The target is a surface-adhesin protein E-like domain-containing protein from a Gemmatimonadaceae bacterium, and the sequence shown may be a single domain of it. The site spans several strands and an adjoining stretch of loops and short helices. The binder is a 72-residue miniprotein. No binding experiment backs these outcomes; they and the structures are computed predictions.

Target sequence: MTRSILLVLAGGVAGLASAPADAQPAWPVILRNANVTVALDTAAAKRNADGSYLTVTRWDYASLHALESRRPYMSMTQTALVRCAPVRIKRLNESFYAANGAVVGEGTPPHPRDVQYMTWDRLKTGSDGSRAMSQVCALLTRRERRR

Starting binder: MSFFDDWLEDDDDYEYDEEDVEIAKKLYKEAKEKGMSFEDYLEKVFKDLEPKAFELIYNRYRAILRYLLKKE

Co-folded model of the target and the binder:
């Protein structure tokens, strides 16, 4: 059960380790459909000077997926920069986990100097990525308006 | 989705971001100043990127440059 404990601690750390003044859910679910449940780490989210957002999302799939190496995974954590009008994404890093929480694929984040050269990609209309990032944008822009 | 391809728009009338276009122009100018092909210059500049990240960036900037040169 040790790997599941590590996954819960890592996934729940933002929620469980939140300061007492933060009654807000640390990882609200922003998309749920037949294929996937996506949650956003609101504590890690921040707006950059250029108006983009640093985002961390967790993707829990309803069915088994496989990397090119054929290793199976059931969830992913993604770090990305997101623009919102129109929606564009720079995917910085992705890590993949088996059903038991074991790491099956871990990306290497780009050197900070190289981030500027990563392109602002348009997402395919109707994809789960497009739907999820639209919800990220809705949540984060609404949060700013409440300030 | 484990890989970026399922999320990304297909390679047709792809609308490029203005910042990416300006970076492509800068990289092209720098390559010419150094007497290098654009492809060789991209390989030099991005030699330390992870292979999948490099492939995406390399293909994207080549596509942007091709788009810019066709508009002449």
């Amino acid at each position: 059960m040790t790997r599941s404990i590590l996954l819960v601690l890592a996934g729940g750390v933002a929620g469980l380790a939140s300061a007492p003044a933060d009654a807000q859910p640390a990882w609200p679910v922003i998309l749920r459909n037949a294929n996937v449940t996506v949650a956003l780490d609101t504590a890690a989210a921040k707006r950059n000077a250029d108006g983009s957002y640093l985002t961390v999302t967790r993707w829990d799939y309803a069915s088994l997926h496989a990397l090119e190496s054929r290793r199976p995974y059931m969830s992913m954590t993604q770090t990305a920069l997101v623009r919102c009008a129109p929606v564009r994404i720079k995917r910085l890093n992705e890590s993949f986990y088996a059903a038991n929480g074991a790491v099956v694929g871990e990306g290497t984040p780009p050197h900070p100097r190289d981030v500027q050269y990563m392109t602002w990609d348009r997402l395919k209309t109707g994809s789960d990525g497009s739907r999820a990032m639209s919800q990220v944008c809705a949540l984060l822009t609404r949060r700013e308006r409440r300030r | 989705m484990s890989f970026f391809d399922d999320w990304l728009e297909d390679d047709d009338d792809y609308e490029y971001d203005e910042e990416d276009v300006e970076i492509a122009k800068k990289l092209y100018k720098e390559a010419k100043e150094k007497g290098m092909s654009f492809e060789d210059y991209l390989e030099k500049v991005f030699k330390d990127l992870e292979p999948k990240a490099f492939e995406l960036i390399y293909n994207r900037y080549r596509a942007i440059l091709r788009y810019l040169l066709k508009k002449e």

Each variant mutates the binder and is compared with the parent sequence, the best design up to that point.

## Variant 1

What happens with Glu50Ala in a loop and Lys52Tyr in helix 4?

Result: The pair is predicted to be tolerated, with no real gain, and the parent stays. Glu50 hydrogen-bonds to the backbone of target Thr108, which alanine only grazes. Lys52 has no lasting partner, whereas tyrosine hydrogen-bonds to target Arg91 and Glu94. Loss and gain may cancel.

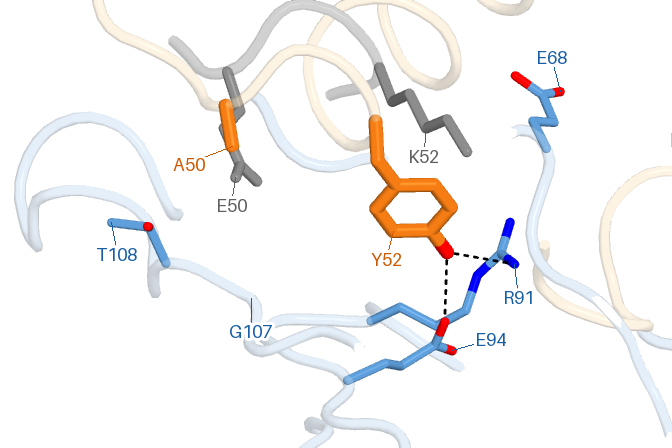
Lys52Tyr and Glu50Ala (old side chains gray, new ones orange) with target Arg91, Glu94 and Thr108 (blue). Each close-up shows one of several predicted models, with close polar atoms joined by dashes; some don't hold up in repeat predictions, and the text doesn't count them.

## Variant 2

How does the binder respond to Asp5Ser in helix 1 and Glu50Pro?

Result: This variant is expected to be a stronger binder and becomes the parent. Neither residue at position 5 holds a target contact. Proline gives up the hydrogen bond to target Thr108 but rests against both Thr108 and Pro110. Its rigid ring may suit this proline-rich patch, though neither mutation is tested alone.

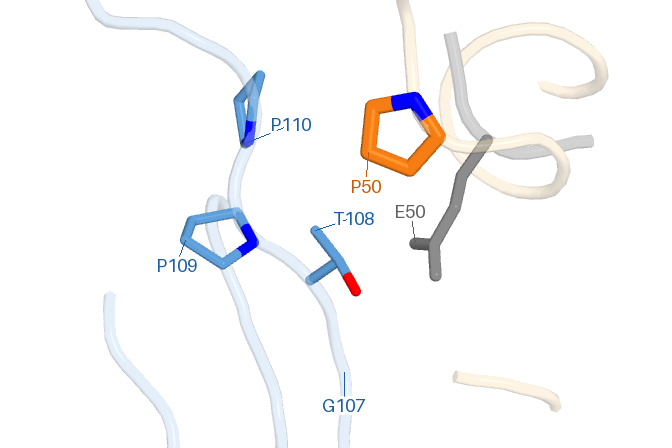
Glu50Pro beside target Thr108, Pro109 and Pro110.

## Variant 3

What follows from Asp17Met in a loop and Ile57Leu in helix 4?

Result: The combination is predicted to be severely damaging and is dropped. Methionine lies against target Arg88 and Trp120 but cannot replace the aspartate's salt bridge to target Arg83. Leucine keeps the isoleucine's contacts with target Tyr117 and Met118, so the lost charge is the likelier cause.

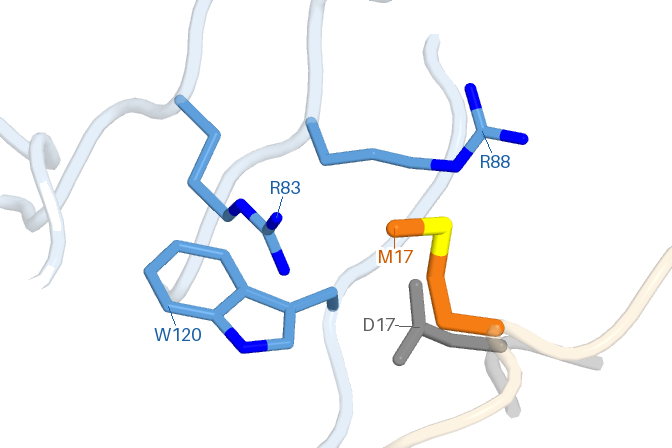
Asp17Met with target Arg83, Arg88 and Trp120.

## Variant 4

How does the loop mutation Tyr14Ala fare with Glu19Gln and Leu27Met in helix 2?

Result: A weaker binder is expected, so the parent stands. Gln19 retains the hydrogen bond to target Trp120 but, being neutral, loses the salt bridge to target Arg83, which may explain the decline. Position 14 makes only glancing contact either way, and position 27 still meets target Tyr117.

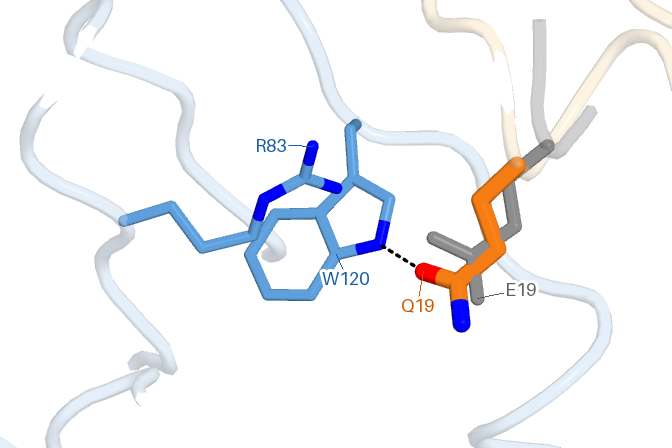
Glu19Gln with target Arg83 and Trp120.

## Variant 5

What do the loop mutation Leu8His and Glu19Phe do together?

Result: They are predicted to be highly damaging and are discarded. The binder docks differently, with position 8 leaving target Asp121 for target Leu67, Tyr73, Phe96 and a hydrogen bond to Glu94. Phenylalanine can make neither of Glu19's polar bonds and finds no stable partner.

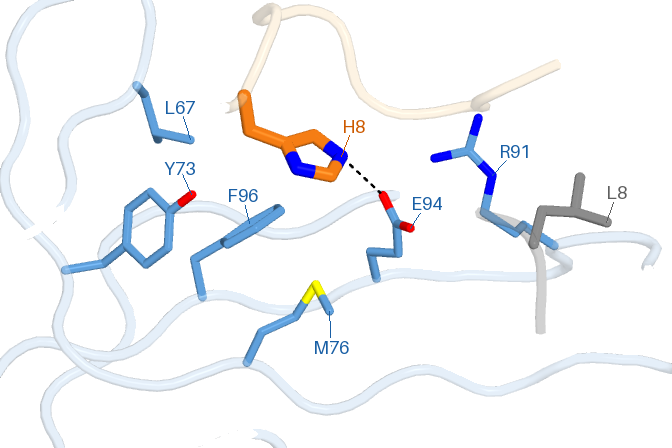
Leu8His with target Leu67, Tyr73, Glu94 and Phe96, the old binder laid onto the new pose.

## Variant 6

What is the effect of Phe3Trp in helix 1 and Glu15Asp in a loop?

Result: These mutations are predicted to be tolerated, and the parent is kept. Position 3 moves from target Glu94 and Phe96 to target Tyr61 and Met76, adding a hydrogen bond to Tyr73. Position 15 trades a salt bridge with target Arg122 for one with Arg88. Both seem to exchange comparable contacts.

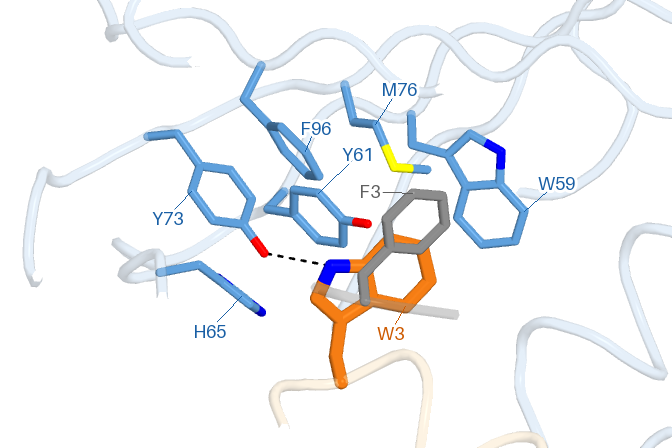
Phe3Trp with target Tyr61, Tyr73, Met76 and Phe96, the old binder laid onto the new pose.

## Variant 7

What comes of Leu8Ile with Tyr61Gln in helix 4?

Result: The variant is expected to be a weaker binder and is set aside. Isoleucine touches target Asp121 as leucine does. Gln61 preserves the hydrogen bond to the backbone of target Tyr117 but lacks the ring that lies on target Thr119. Binder Glu15 and Asp17 also lose their salt bridges, suggesting a wider loosening.

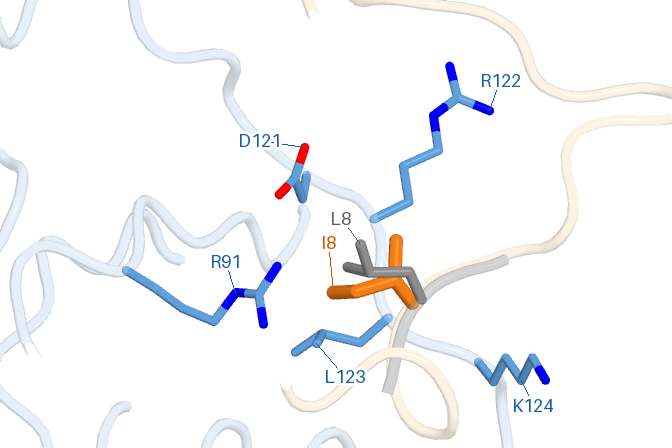
Leu8Ile with target Arg91, Asp121 and Leu123.

## Variant 8

How do Phe4Tyr and Ser5Tyr in helix 1 behave alongside Glu19Ile?

Result: The set is predicted to be damaging, leaving the parent in place. In a different pose, position 4 loses its packing against target Arg91 and Glu94, while Tyr5 reaches target Met118. Nonpolar Ile19 abandons target Arg83 and Trp120. Either loss could drive the rearrangement.

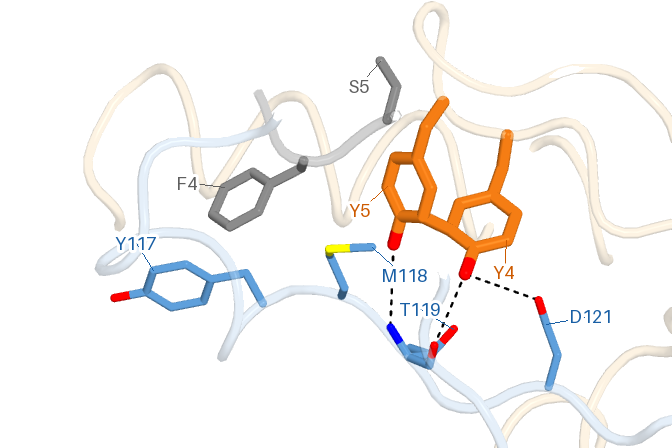
Phe4Tyr and Ser5Tyr with target Tyr117, Met118 and Thr119, the old binder laid onto the new pose.

## Variant 9

What happens when Trp7Asn in helix 1 accompanies Tyr61Leu?

Result: A much weaker binder is expected, and neither mutation is kept. No reliable docking emerges. In the parent, Trp7 contacts target Trp59, Leu123 and Gly129 and pairs backbones with Lys124, while binder Tyr61 holds target Tyr117 and Thr119. Both rings go at once, so their effects cannot be separated.

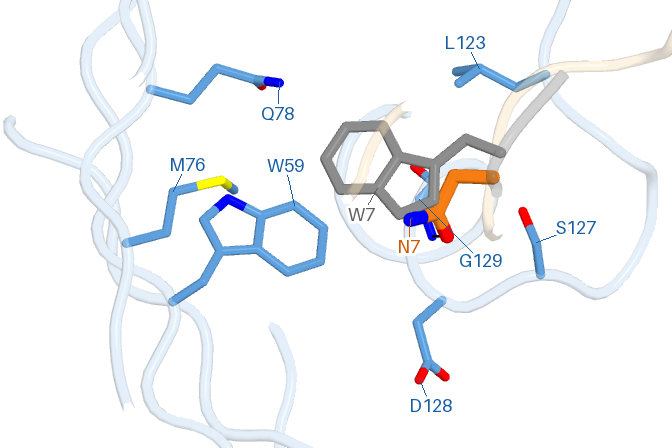
Trp7Asn with target Trp59, Leu123 and Gly129.

## Variant 10

Where do Tyr14Arg and Tyr61Ser lead?

Result: This pair is predicted to be severely damaging and is rejected. The binder's placement becomes uncertain. Tyr14 only brushes target Trp120, Asp121 and Arg122, but an arginine there might be repelled by Arg122. Serine is probably too short to replace binder Tyr61.

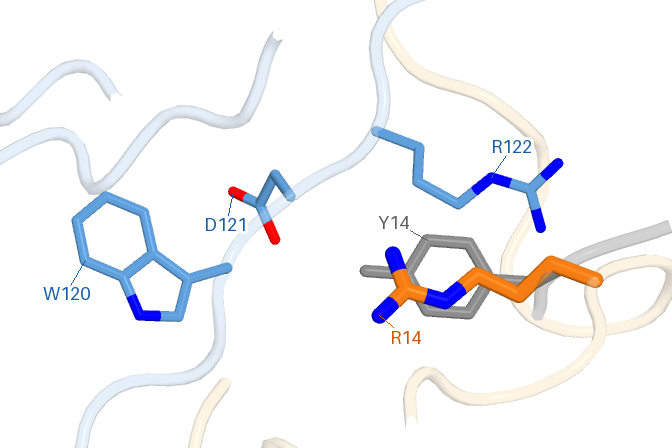
Tyr14Arg with target Trp120, Asp121 and Arg122.

## Variant 11

How does the binder take Leu8Asp, Pro50Phe and Tyr61Thr?

Result: It is expected to be a far weaker binder, so the parent remains. No dependable pose is found. Asp8 would put a negative charge beside target Asp121, Phe50 may be too bulky for target Thr108 and Pro110, and Thr61 lacks tyrosine's reach. Any of these could contribute.

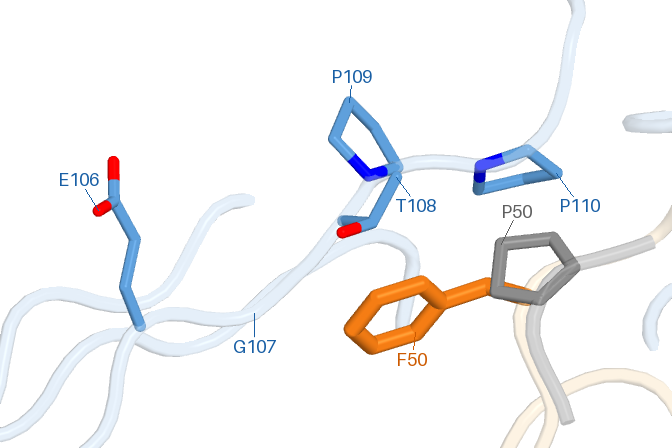
Pro50Phe with target Thr108, Pro109 and Pro110, the variant laid onto the earlier design's pose.

## Variant 12

What do the loop mutation Asp13Met and Ile57Tyr bring?

Result: They are predicted to be very damaging and are not retained. Position 13 loses a faint contact with target Arg122. Position 57 shifts from target Tyr117 and Met118 to Met118 and Thr119. Despite new contacts elsewhere, binder Asp17 releases target Arg83, and both it and binder Asp20 release Trp120. The larger ring may push the binder out of register.

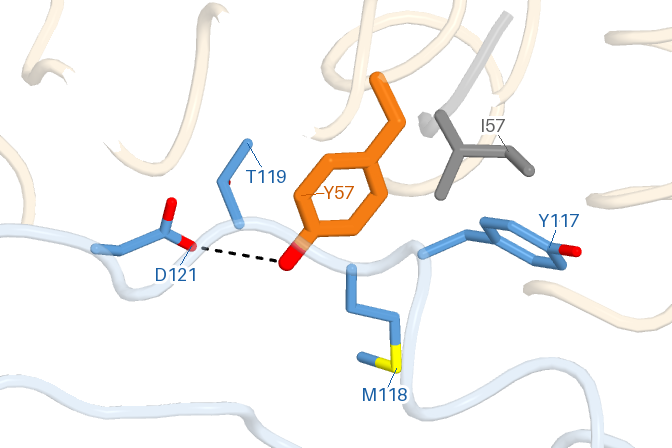
Ile57Tyr with target Tyr117, Met118 and Thr119.

## Variant 13

What is the outcome of Tyr14Gln with Lys52Arg?

Result: The pair is predicted to be advantageous and forms the new parent. Where tyrosine makes passing contact, glutamine settles against target Arg122 and hydrogen-bonds to its backbone. Binder Glu15 gains a salt bridge to target Arg88. Position 52 loses its salt bridge to target Glu68 and approaches the like-charged Arg91, so its contacts do not explain the gain.

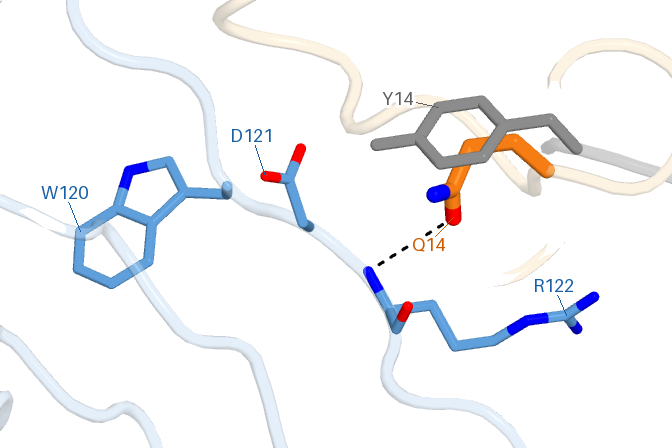
Tyr14Gln with target Trp120, Asp121 and Arg122.

## Variant 14

How do Asp6Lys in helix 1 and Asp17Glu fare?

Result: A stronger binder is expected, and both mutations carry forward. Glu17 keeps the salt bridge to target Arg83 and adds one to Arg88, which binder Glu15 gives up. Its extra methylene plausibly lets it span both arginines. Position 6 goes from skimming target Lys124 to a backbone hydrogen bond with it, so the credit may be shared.

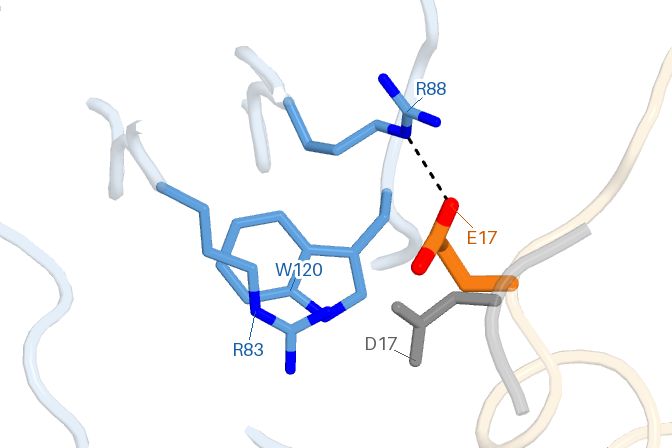
Asp17Glu with target Arg83, Arg88 and Trp120.

## Variant 15

What results from combining Phe3Glu, Trp7Gln and Leu8Ile?

Result: Together they are predicted to be advantageous, and the variant becomes the parent. Glu3 keeps the phenylalanine's contacts in this parent with target Tyr61, His65 and Tyr73, and adds a hydrogen bond to His65. Gln7 gives up target Trp59 but still pairs backbones with Lys124, and it hydrogen-bonds to the backbone of Gly129. Ile8 adds target Arg91 to its contacts with Asp121 and Leu123. Polar bonds may serve here as well as rings do, though no single mutation can be credited.

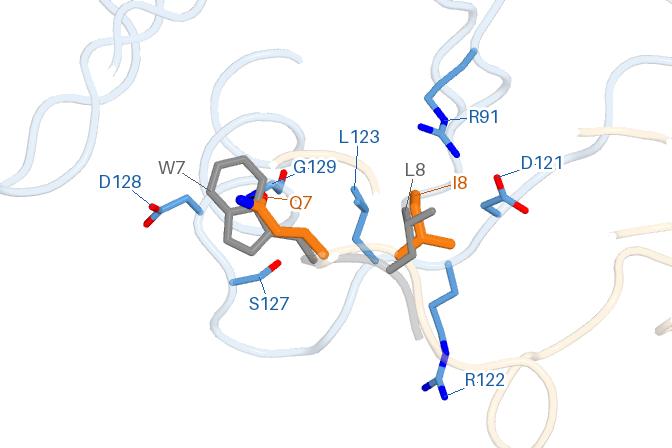
Trp7Gln and Leu8Ile with target Arg91, Asp121, Leu123 and Gly129.

## Variant 16

What about Leu49Val in a loop, with Ala53Gln and Ala63Val in helix 4?

Result: The variant is expected to be a much weaker binder and is dropped. Position 49 still touches target Asp114, and position 63 stays out of contact. Gln53 keeps target Met118 and adds hydrogen bonds to the backbones of Leu92 and Thr108. It also reaches target Pro110, which binder Pro50 loses. Crowding is possible, but the contacts do not clearly explain so large a decline.

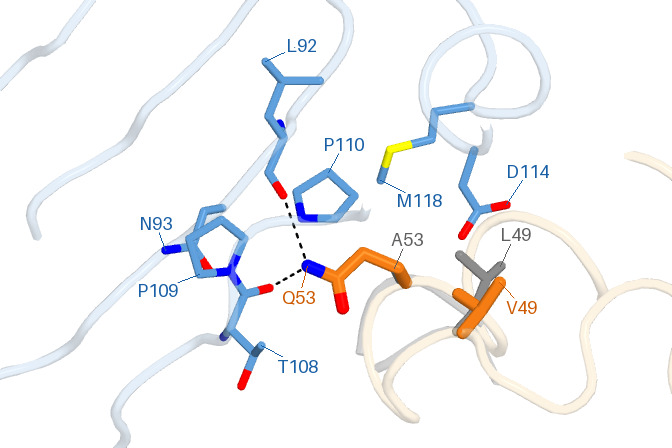
Ala53Gln and Leu49Val with target Leu92, Thr108, Pro110, Asp114 and Met118.

## Variant 17

What do Glu19Gln and Ile23Asn do in helix 2?

Result: They are predicted to be severely damaging, and the parent stands. Position 19 loses target Arg83 and Trp120, and polar Asn23 loses the isoleucine's packing on target Tyr117. Binder Glu17 also leaves target Arg88 and Trp120. Removing a charge and a hydrophobic contact together appears to loosen this helix.

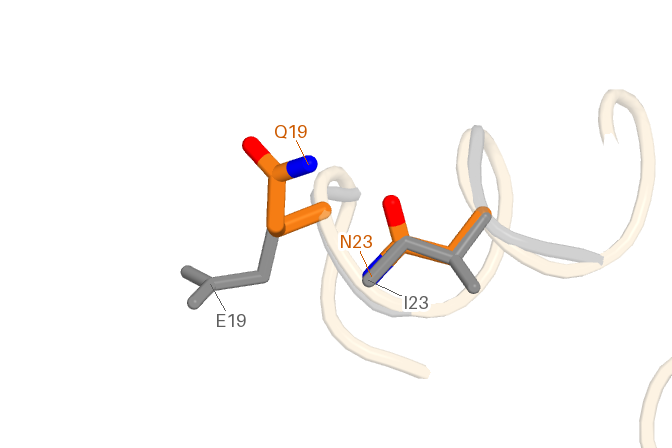
Glu19Gln and Ile23Asn, the old binder laid onto the new pose, with no target residue close enough to draw.

## What the target wants

The best design is variant 15, which has a confidently modelled interface and is expected to be a far stronger binder than the start. It carries Phe3Glu, Asp5Ser, Asp6Lys, Trp7Gln, Leu8Ile, Tyr14Gln, Asp17Glu, Glu50Pro and Lys52Arg.

Final binder: MSEFSKQIEDDDDQEYEEEDVEIAKKLYKEAKEKGMSFEDYLEKVFKDLPPRAFELIYNRYRAILRYLLKKE

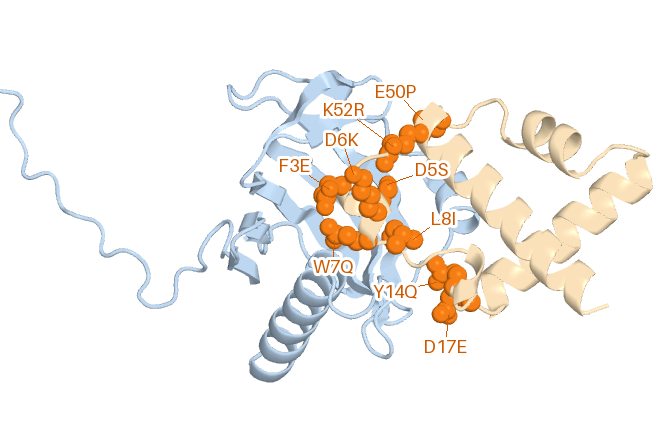
The final complex, with the target pale blue, the binder pale orange and side chains that differ from the start as orange spheres.

The predictions favor acidic residues at binder positions 17 and 19, facing target Arg83, Arg88 and Trp120. They also favor tyrosine at binder position 61, which both hydrogen-bonds to the backbone of target Tyr117 and covers Thr119. Binder Ile23 and Ile57 provide nonpolar contact with target Tyr117 and Met118 respectively, and compact Pro50 suits target Thr108 and Pro110.

Near the binder's N terminus, Phe4 nestles among target Trp59, Met76, Ile89 and Leu123, with aliphatic Ile8 nearby. Positions 3, 7 and 14 can be polar hydrogen bonders, and the binder's backbone pairs with target Arg122 and Lys124.

The predictions argue against removing the charge at position 17 or 19, replacing binder Tyr61, making position 23 polar, or adding bulk at 50, 53 or 57. Each of these changes comes with other mutations, so the best-supported warnings are the recurring ones, at binder Glu19 and Tyr61.